# Shaping an antibody against the ACB domain of ACBD4

A tyrosine reached by both antibody chains stands out in this largely helical site on the ACB domain of human acyl-CoA-binding domain-containing protein 4. All structures and effects on binding here are computed, not measured.

Target: CQKQFQAAVSVIQNLPKNGSYRPSYEEMLRFYSYYKQATMGPCLVPRPGFWDPIGRYKWDAWNSLGKMSREEAMSAYITEMKLVAQKVID

Starting antibody Fv: VH: QVQLVQSGAEVKKPGASVKVSCKASGYTFTDYVINWMRQAPGQGLEWMGWIFPIVGLTTYADKFQGRVTFTLDTSISTAYMELSRLRSDDTAVYYCARSEAGFLLTFDYWGQGTLVTVSS VL: DVVMTQSPLSLPVTLGQPASISCRSSQSLPKVHGNYPLHWYLQKPGQSPQLLIYLASYRFSGVPDRFSGSGSGTDFTLKISRVEAEDVGVYYCMQTLNILATFGQGTKLEIK

Here is the predicted structure of the unmutated complex.
């Protein structure tokens, strides 16, 4: 699982830089949430206050993964990277 | 305490390259996107692009596509911007700034700036 | 390519008086997760820029409540209810639609 994770990172880093692909907000939040779940486990930190709407969006994305296991999160991250890599190629 | 500390001023000749570093501290480096901006003397701010540490994905502003490269060394929480084939109109203060990962690019903390002077 | 146009470019103001800075985008900015992707920065003389207002209307931590932001679509406004000497500098709006950033030209606020 960690070897597959590193391989996926390497694929992204070696993709052509001249492509027109730009990630969406939703794609970036998915990467963030899966990465946090895979590295930190389920969200156990308190939700940021109402004065920090950006922090709340990030927290909600991570917290929405619930009890997803580290392995499940790593697999989801790898799948998302493969989808992004395909978009960069296309 | 969040800090972004940039490398020192540089003087370069046209045609050369420059690499500016931006060392982050006081926060989880992988939680934030690193953005690069520049400001020519007496001019406004210009966004150059960003790099997302957890995936290594980059986006470059069209103007800089093909001349700029962003890289990272996550082991020392440091981002780098390299600009090649320098011209005199690349003389500027270059800034790094962080923004929240996976969301709107709000630059809450900025580096102190790095003056790059390109002259013959 | 979203172009941001600020007005005025130069804004002399008497201490204690209100000030207003306009920022217009070349295309309508939709809400992203319920908020406009439009932000305001102040660059005081000799300093790095600092965040004032994000998502059109949220004040960043430590920013006095005399600063407020508003707007929608193509038209956004930064207001200072009572200008103080420390407010001198260049104000920039910035849009971030599609995770691409574009700054306005800047508005230089001076005490007259």
């Amino acid at each position: 699982c960690q070897k597959q994770f590193q391989a996926a990172v390497s694929v992204i880093q070696n993709l052509p830089k001249n492509g027109s692909y730009r990630p969406s907000y939703e794609e970036m939040l998915r990467f963030y949430s899966y990465y946090k779940q895979a590295t930190m486990g389920p969200c156990l930190v308190p939700r940021p206050g109402f004065w920090d709407p950006i922090g709340r969006y990030k927290w909600d994305a991570w917290n929405s993964l619930g009890k997803m296991s580290r392995e499940e999160a790593m697999s989801a991250y790898i799948t998302e990277m493969k989808l992004v890599a395909q978009k960069v190629i296309d | 305490q969040v800090q972004l500390v940039q490398s020192g001023a540089e003087v370069k000749k046209p045609g050369a390259s420059v690499k500016v570093s931006c060392k982050a501290s006081g926060y989880t480096f992988t939680d934030y996107v690193i953005n690069w901006m520049r400001q020519a003397p007496g001019q406004g701010l210009e966004w150059m692009g960003w790099i997302f540490p957890i995936v290594g994905l980059t986006t470059y502003a069209d103007k800089f596509q093909g001349r700029v490269t962003f890289t990272l060394d996550t082991s020392i929480s440091t981002a780098y911007m390299e600009l090649s084939r320098l011209r005199s109109d690349d003389t500027a203060v270059y800034y790094c700034a962080r923004s929240e990962a996976g969301f709107l690019l709000t630059f809450d903390y900025w580096g102190q700036g790095t003056l790059v002077t390109v002259s013959s | 390519d979203v172009v941001m146009t600020q007005s005025p470019l130069s804004l002399p103001v008497t201490l204690g008086q209100p000030a207003s800075i306009s920022c217009r985008s070349s295309q309508s900015l939709p809400k992203v997760h319920g908020n406009y992707p439009l932000h305001w920065y102040l660059q005081k003389p000799g300093q790095s820029p600092q965040l004032l207002i994000y998502l059109a209307s949220y004040r960043f931590s430590g920013v006095p409540d005399r600063f407020s932001g508003s707007g929608s679509g193509t038209d956004f406004t930064l207001k200072i209810s009572r200008v103080e000497a420390e407010d001198v500098g260049v104000y920039y709006c910035m849009q971030t639609l599609n995770i691409l950033a574009t700054f306005g030209q800047g508005t230089k606020l001076e005490i007259k």

Numbering is sequential along each chain. Each variant is made from, and compared with, the best design so far, called the reference.

## Variant 1

Does heavy-chain Thr30Ile/Leu105Ile with light-chain Ile99Thr at least match the reference?

Prediction: Yes, it surpasses it and becomes the reference. Light-chain Thr99 gives up packing against target Met28 but hydrogen-bonds to the Pro23 backbone, which an isoleucine side chain cannot do. Heavy-chain Ile105 newly reaches target Tyr25, while heavy-chain Ile30 stays on target Tyr35. The new contacts may help, though no mutation is tested alone.

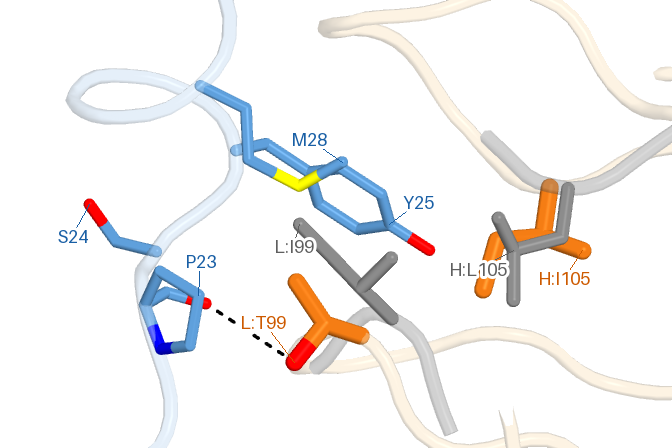
Light-chain Ile99Thr and heavy-chain Leu105Ile, old side chains gray and new orange, with target Pro23, Ser24, Tyr25 and Met28 in blue. These views use one predicted model apiece and draw its polar contacts as dashes; only those that persist from model to model count as bonds in the text.

## Variant 2

Weaker or stronger: the binder with heavy-chain Trp50Leu/Val55Ile and light-chain Tyr54Trp?

Prediction: Neither, so the reference stays. In the heavy chain, the smaller Leu50 loses target Pro23 and Met28, and Ile55 loses target Ile12. The larger light-chain Trp54 adds target Asp52 to Pro53 and Ile54. Gains and losses may cancel.

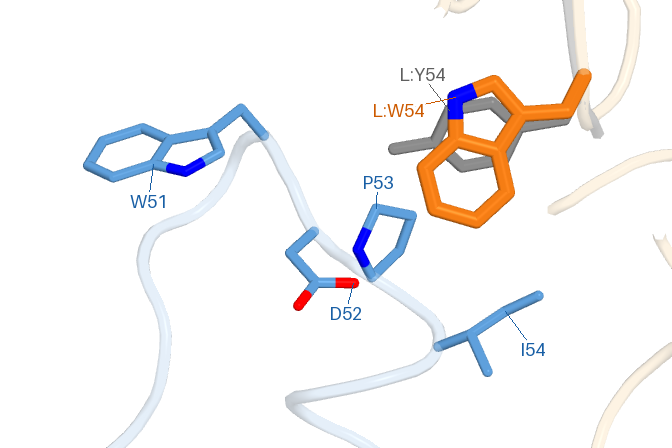
Light-chain Tyr54Trp with target Trp51, Asp52, Pro53 and Ile54.

## Variant 3

Does heavy-chain Phe103Ile with light-chain Tyr58Asp damage the interface?

Prediction: Yes, binding likely suffers. Heavy-chain Ile103 keeps target Tyr57 and trades Ile54 for Leu29, while light-chain Asp58 only grazes target Pro53. Either lost ring could be responsible, since both lay against largely nonpolar surfaces.

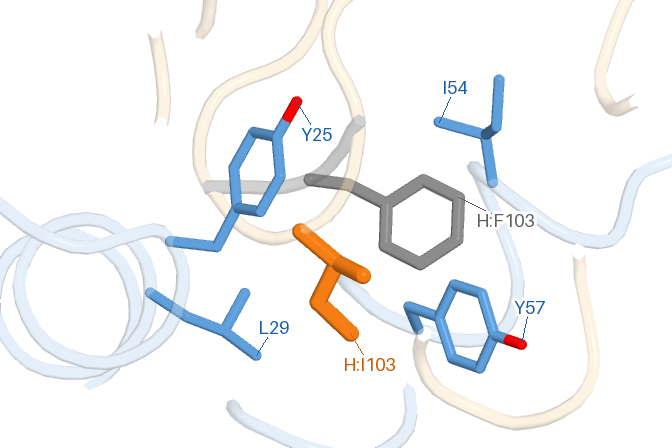
Heavy-chain Phe103Ile with target Tyr25, Leu29, Ile54 and Tyr57.

## Variant 4

Would heavy-chain Thr58Lys tighten or loosen the grip?

Prediction: Neither, likely. The threonine skims target Lys17 and Tyr21, whereas the lysine makes a backbone hydrogen bond to Asn18. Elsewhere, new hydrogen bonds to target Lys17 may offset the loss of a hydrogen bond and salt bridge to target Lys58.

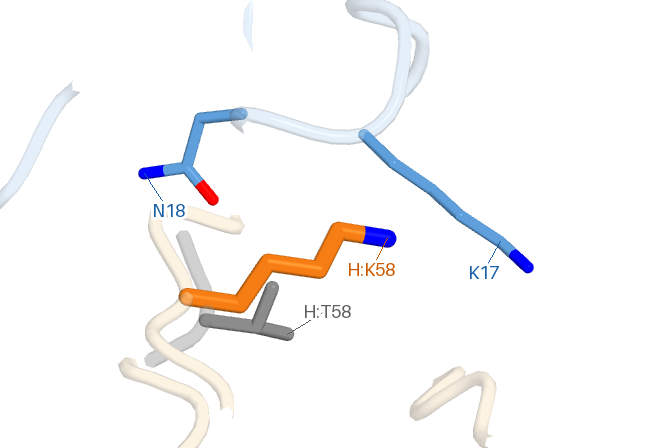
Heavy-chain Thr58Lys with target Lys17 and Asn18.

## Variant 5

Would light-chain Asn35Asp/Tyr54Ile hurt how the binder sticks?

Prediction: No, likely no real effect. Light-chain Asp35 preserves the hydrogen bond to target Tyr57, and light-chain Ile54 still rests against target Pro53 and Ile54. Both replacements appear able to do the old jobs.

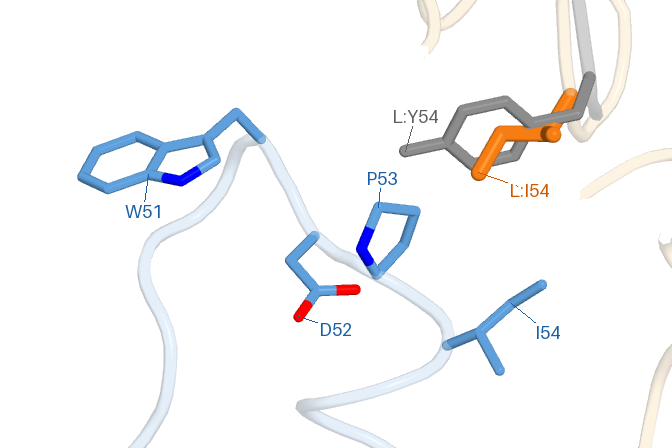
Light-chain Tyr54Ile with target Trp51, Asp52, Pro53 and Ile54.

## Variant 6

Is heavy-chain Leu104Lys with light-chain Leu100Tyr at least as good as the reference?

Prediction: No, it falls short. Heavy-chain residue 104 leaves target Tyr25 for Met28, bringing a charge near a nonpolar side chain. Light-chain Tyr100 keeps the contact with target Arg22. The charge or the bulkier ring could be the cost.

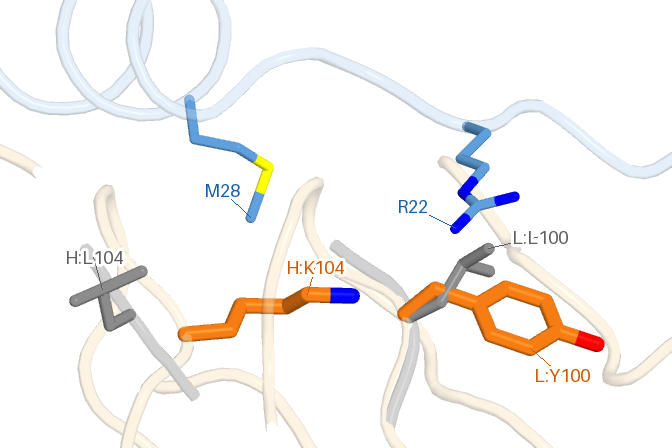
Heavy-chain Leu104Lys and light-chain Leu100Tyr with target Arg22 and Met28, the old binder overlaid on the new pose.

## Variant 7

Weaker or stronger: the binder with heavy-chain Val55Asn and light-chain His33Tyr?

Prediction: Stronger, and this becomes the reference. Heavy-chain Asn55 keeps target Phe31 but lets go of Ile12 and Tyr77. Light-chain Tyr33 retains the histidine's packing and backbone hydrogen bond with target Tyr57. Its larger ring may fit better, but the contacts do not explain the gain.

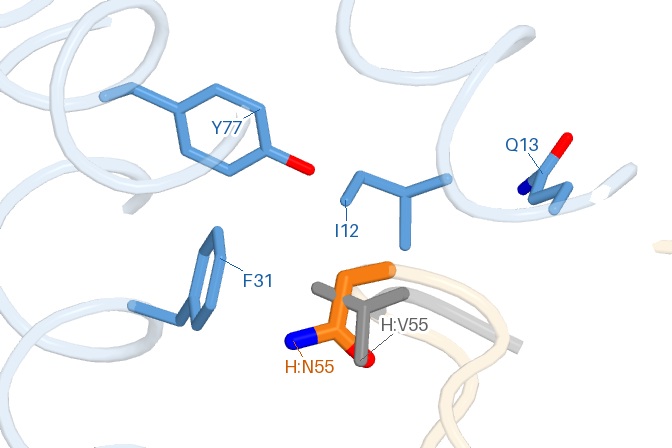
Heavy-chain Val55Asn with target Ile12, Gln13, Phe31 and Tyr77.

## Variant 8

Does heavy-chain Asp31Glu damage the interface?

Prediction: Yes, binding likely suffers badly. The aspartate forms a salt bridge with target Lys36 and a backbone hydrogen bond to Lys58. With glutamate, the binder cannot be placed reliably. The charge is unchanged, so side-chain length probably matters at this CDR-H1 position.

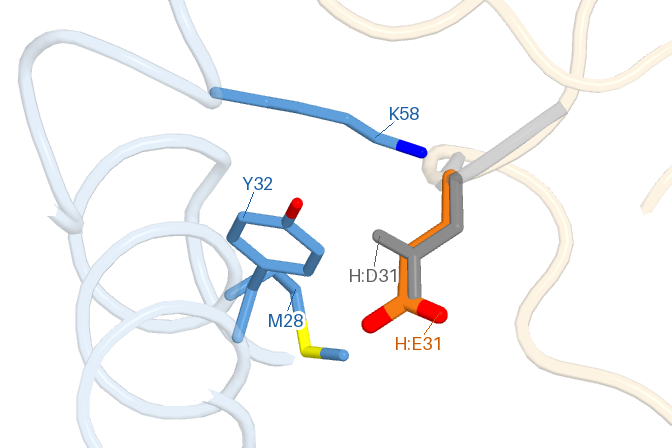
Heavy-chain Asp31Glu with target Met28, Tyr32 and Lys58, the old binder overlaid on the new pose.

## Variant 9

Would heavy-chain Ile54Leu/Asn55Val/Ala101Gly tighten or loosen the grip?

Prediction: Loosen it. In the heavy chain, Leu54 loses target Phe31, Val55 adds target Met81, and residue 101 remains marginal. The salt bridge from heavy-chain Asp31 to target Lys36 also disappears. Leucine's branching may suit the aromatic patch less well, although undoing Asn55 or adding a flexible glycine could also contribute.

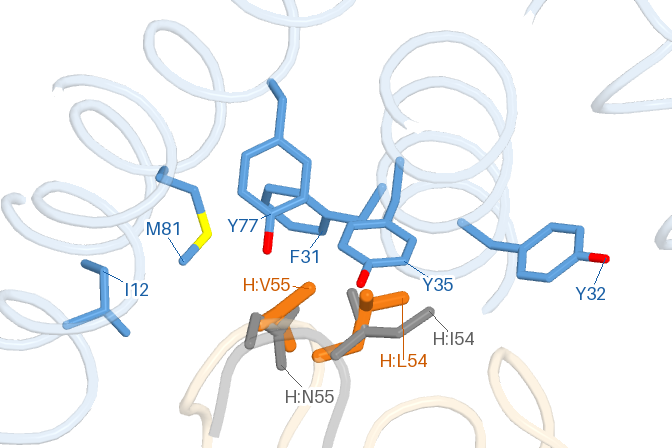
Heavy-chain Ile54Leu/Asn55Val with target Phe31, Tyr32, Tyr35, Tyr77 and Met81.

## Variant 10

Would heavy-chain Glu100Lys with light-chain Leu100Phe hurt how the binder sticks?

Prediction: Yes, severely, and no trustworthy pose emerges. Heavy-chain Glu100 pairs with target Lys58, so a lysine there may be repelled. Variant 4 loses that bridge without net harm, suggesting more than a missing bond. A ring replacing light-chain Leu100 beside target Arg22 is also suspect, as in variant 6.

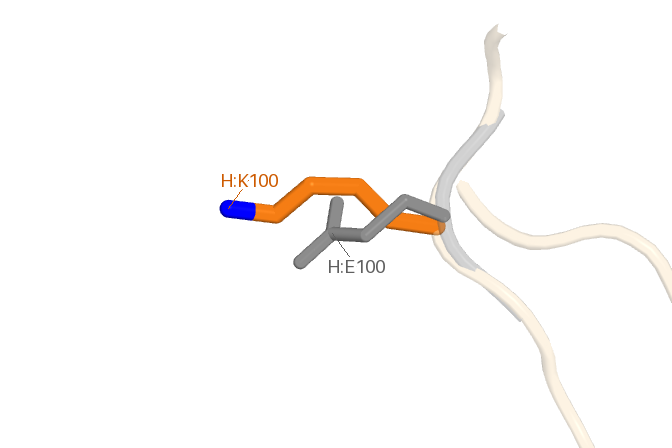
Heavy-chain Glu100Lys, the old binder overlaid on the new pose, with no target residue close enough to draw.

## Variant 11

Does heavy-chain Ile54Phe with light-chain Tyr33His/Thr96Ser clear the bar set by the reference?

Prediction: No, it falls far short. The pose is too uncertain to read new contacts. Phenylalanine may crowd target Phe31, Tyr32 and Tyr35, where isoleucine fits. The light-chain mutations alter residues bonded to target Tyr57 and Tyr25, so the cause remains open.

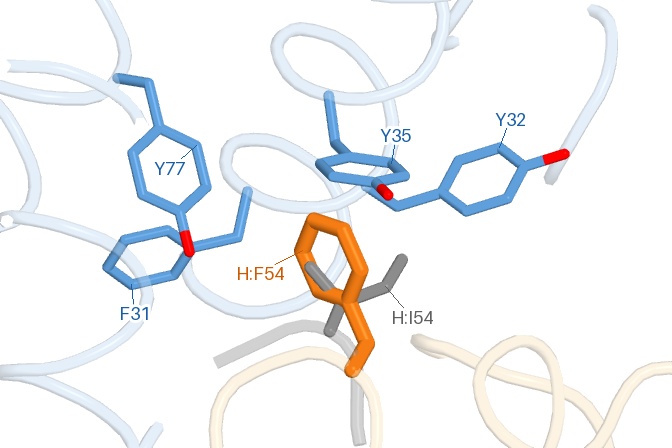
Heavy-chain Ile54Phe with target Phe31, Tyr32, Tyr35 and Tyr77.

## Variant 12

Weaker or stronger: the binder with light-chain Tyr58Leu?

Prediction: Stronger, and this becomes the reference. Leucine, like tyrosine, lies against target Pro53. Light-chain Tyr54 releases target Trp51 and Pro53, while heavy-chain Phe103 gains target Leu29. A compact hydrophobic side chain seems to suit the proline, so any penalty from aspartate in variant 3 is unlikely to reflect a need for a ring.

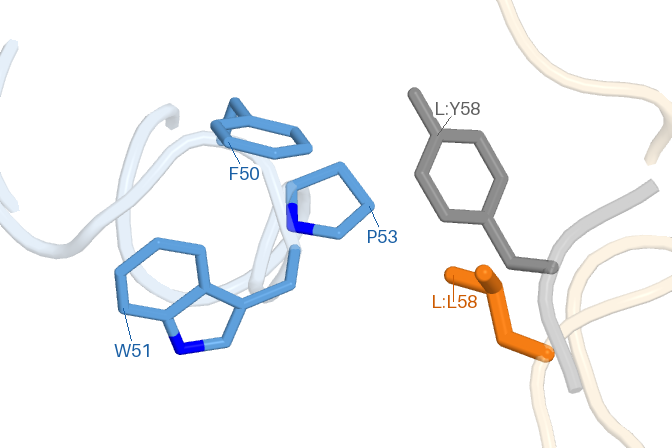
Light-chain Tyr58Leu with target Phe50, Trp51 and Pro53.

## Variant 13

Does heavy-chain Trp50Phe/Leu57Lys/Thr106Val damage the interface?

Prediction: Yes, binding likely suffers greatly, and the binder has no dependable placement. Heavy-chain Leu57 sits among target Ile12, Pro23 and Val84, an unwelcoming place for a charge. Lysine is the likeliest cause, though unproven: heavy-chain position 50 accepts leucine in variant 2, and heavy-chain Thr106 hardly reaches the target.

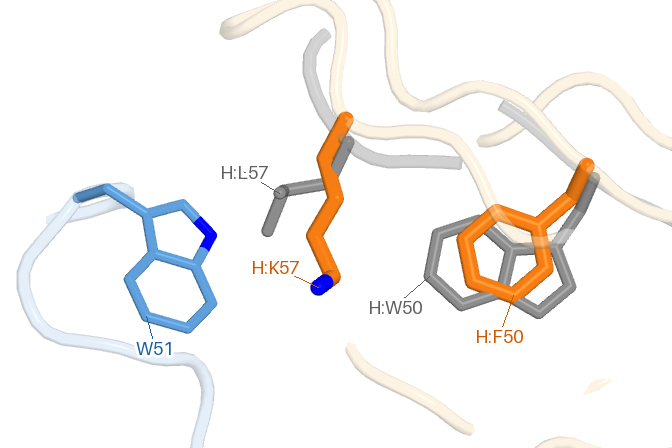
Heavy-chain Trp50Phe/Leu57Lys with target Trp51, the old binder overlaid on the new pose.

## Variant 14

Would heavy-chain Leu104Pro tighten or loosen the grip?

Prediction: Neither, likely. Proline gives up most of leucine's contact with target Tyr25. New backbone hydrogen bonds elsewhere, to target Lys58 and Arg22, may compensate.

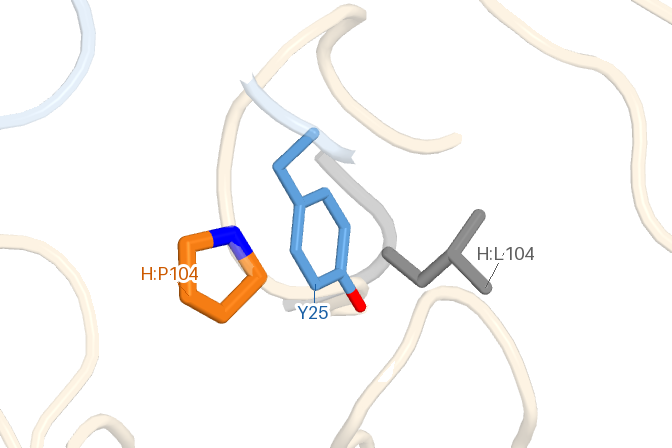
Heavy-chain Leu104Pro with target Tyr25, the old binder overlaid on the new pose.

## Variant 15

Would heavy-chain Phe52Val hurt how the binder sticks?

Prediction: Yes, it is expected to hurt a great deal. Phenylalanine lies against target Met28, and with valine no convincing complex is found. Aromatic rings pair well with methionine, and valine is probably too short to fill the space.

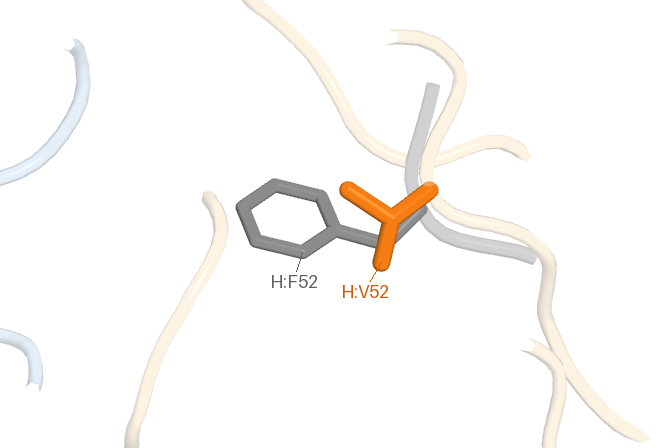
Heavy-chain Phe52Val, the old binder overlaid on the new pose, with no target residue close enough to draw.

## What this target wants

Variant 12 is the best overall, predicted to bind far better than the start, with moderate confidence in its interface. It carries heavy-chain Thr30Ile/Val55Asn/Leu105Ile and light-chain His33Tyr/Tyr58Leu/Ile99Thr.

Final design: VH: QVQLVQSGAEVKKPGASVKVSCKASGYTFIDYVINWMRQAPGQGLEWMGWIFPINGLTTYADKFQGRVTFTLDTSISTAYMELSRLRSDDTAVYYCARSEAGFLITFDYWGQGTLVTVSS VL: DVVMTQSPLSLPVTLGQPASISCRSSQSLPKVYGNYPLHWYLQKPGQSPQLLIYLASLRFSGVPDRFSGSGSGTDFTLKISRVEAEDVGVYYCMQTLNTLATFGQGTKLEIK

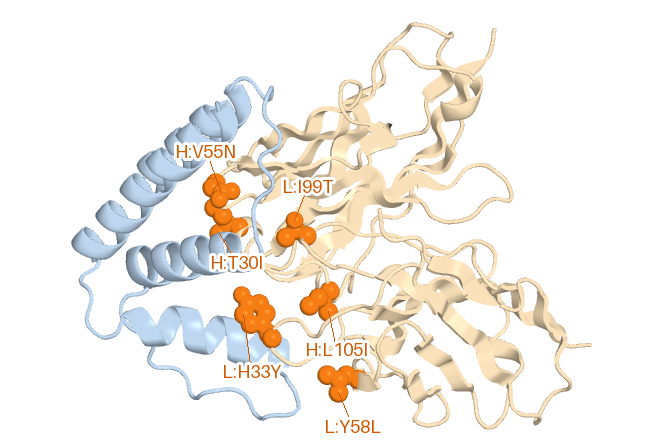
The final complex, target pale blue and binder pale orange, with side chains that differ from the start as orange spheres.

In the heavy chain, the predictions most clearly favor a short acid at 31 for target Lys36 and an aromatic ring at 52 for target Met28. Combined mutations also suggest keeping heavy-chain Ile54 in the aromatic patch, Leu57 on its nonpolar surface, Glu100 facing target Lys58 and Phe103 beside target Tyr57.

In the light chain, they favor leucine at 58 against target Pro53. Light-chain Tyr33 and Thr99, reaching target Tyr57 and the Pro23 backbone, are favored only as parts of combinations. Light-chain positions 35 and 54 and heavy-chain position 58 appear more forgiving.

The predictions argue against lengthening heavy-chain Asp31 or shrinking heavy-chain Phe52. Less certainly, they disfavor lysine at heavy-chain 57, 100 or 104 and a ring at light-chain 100.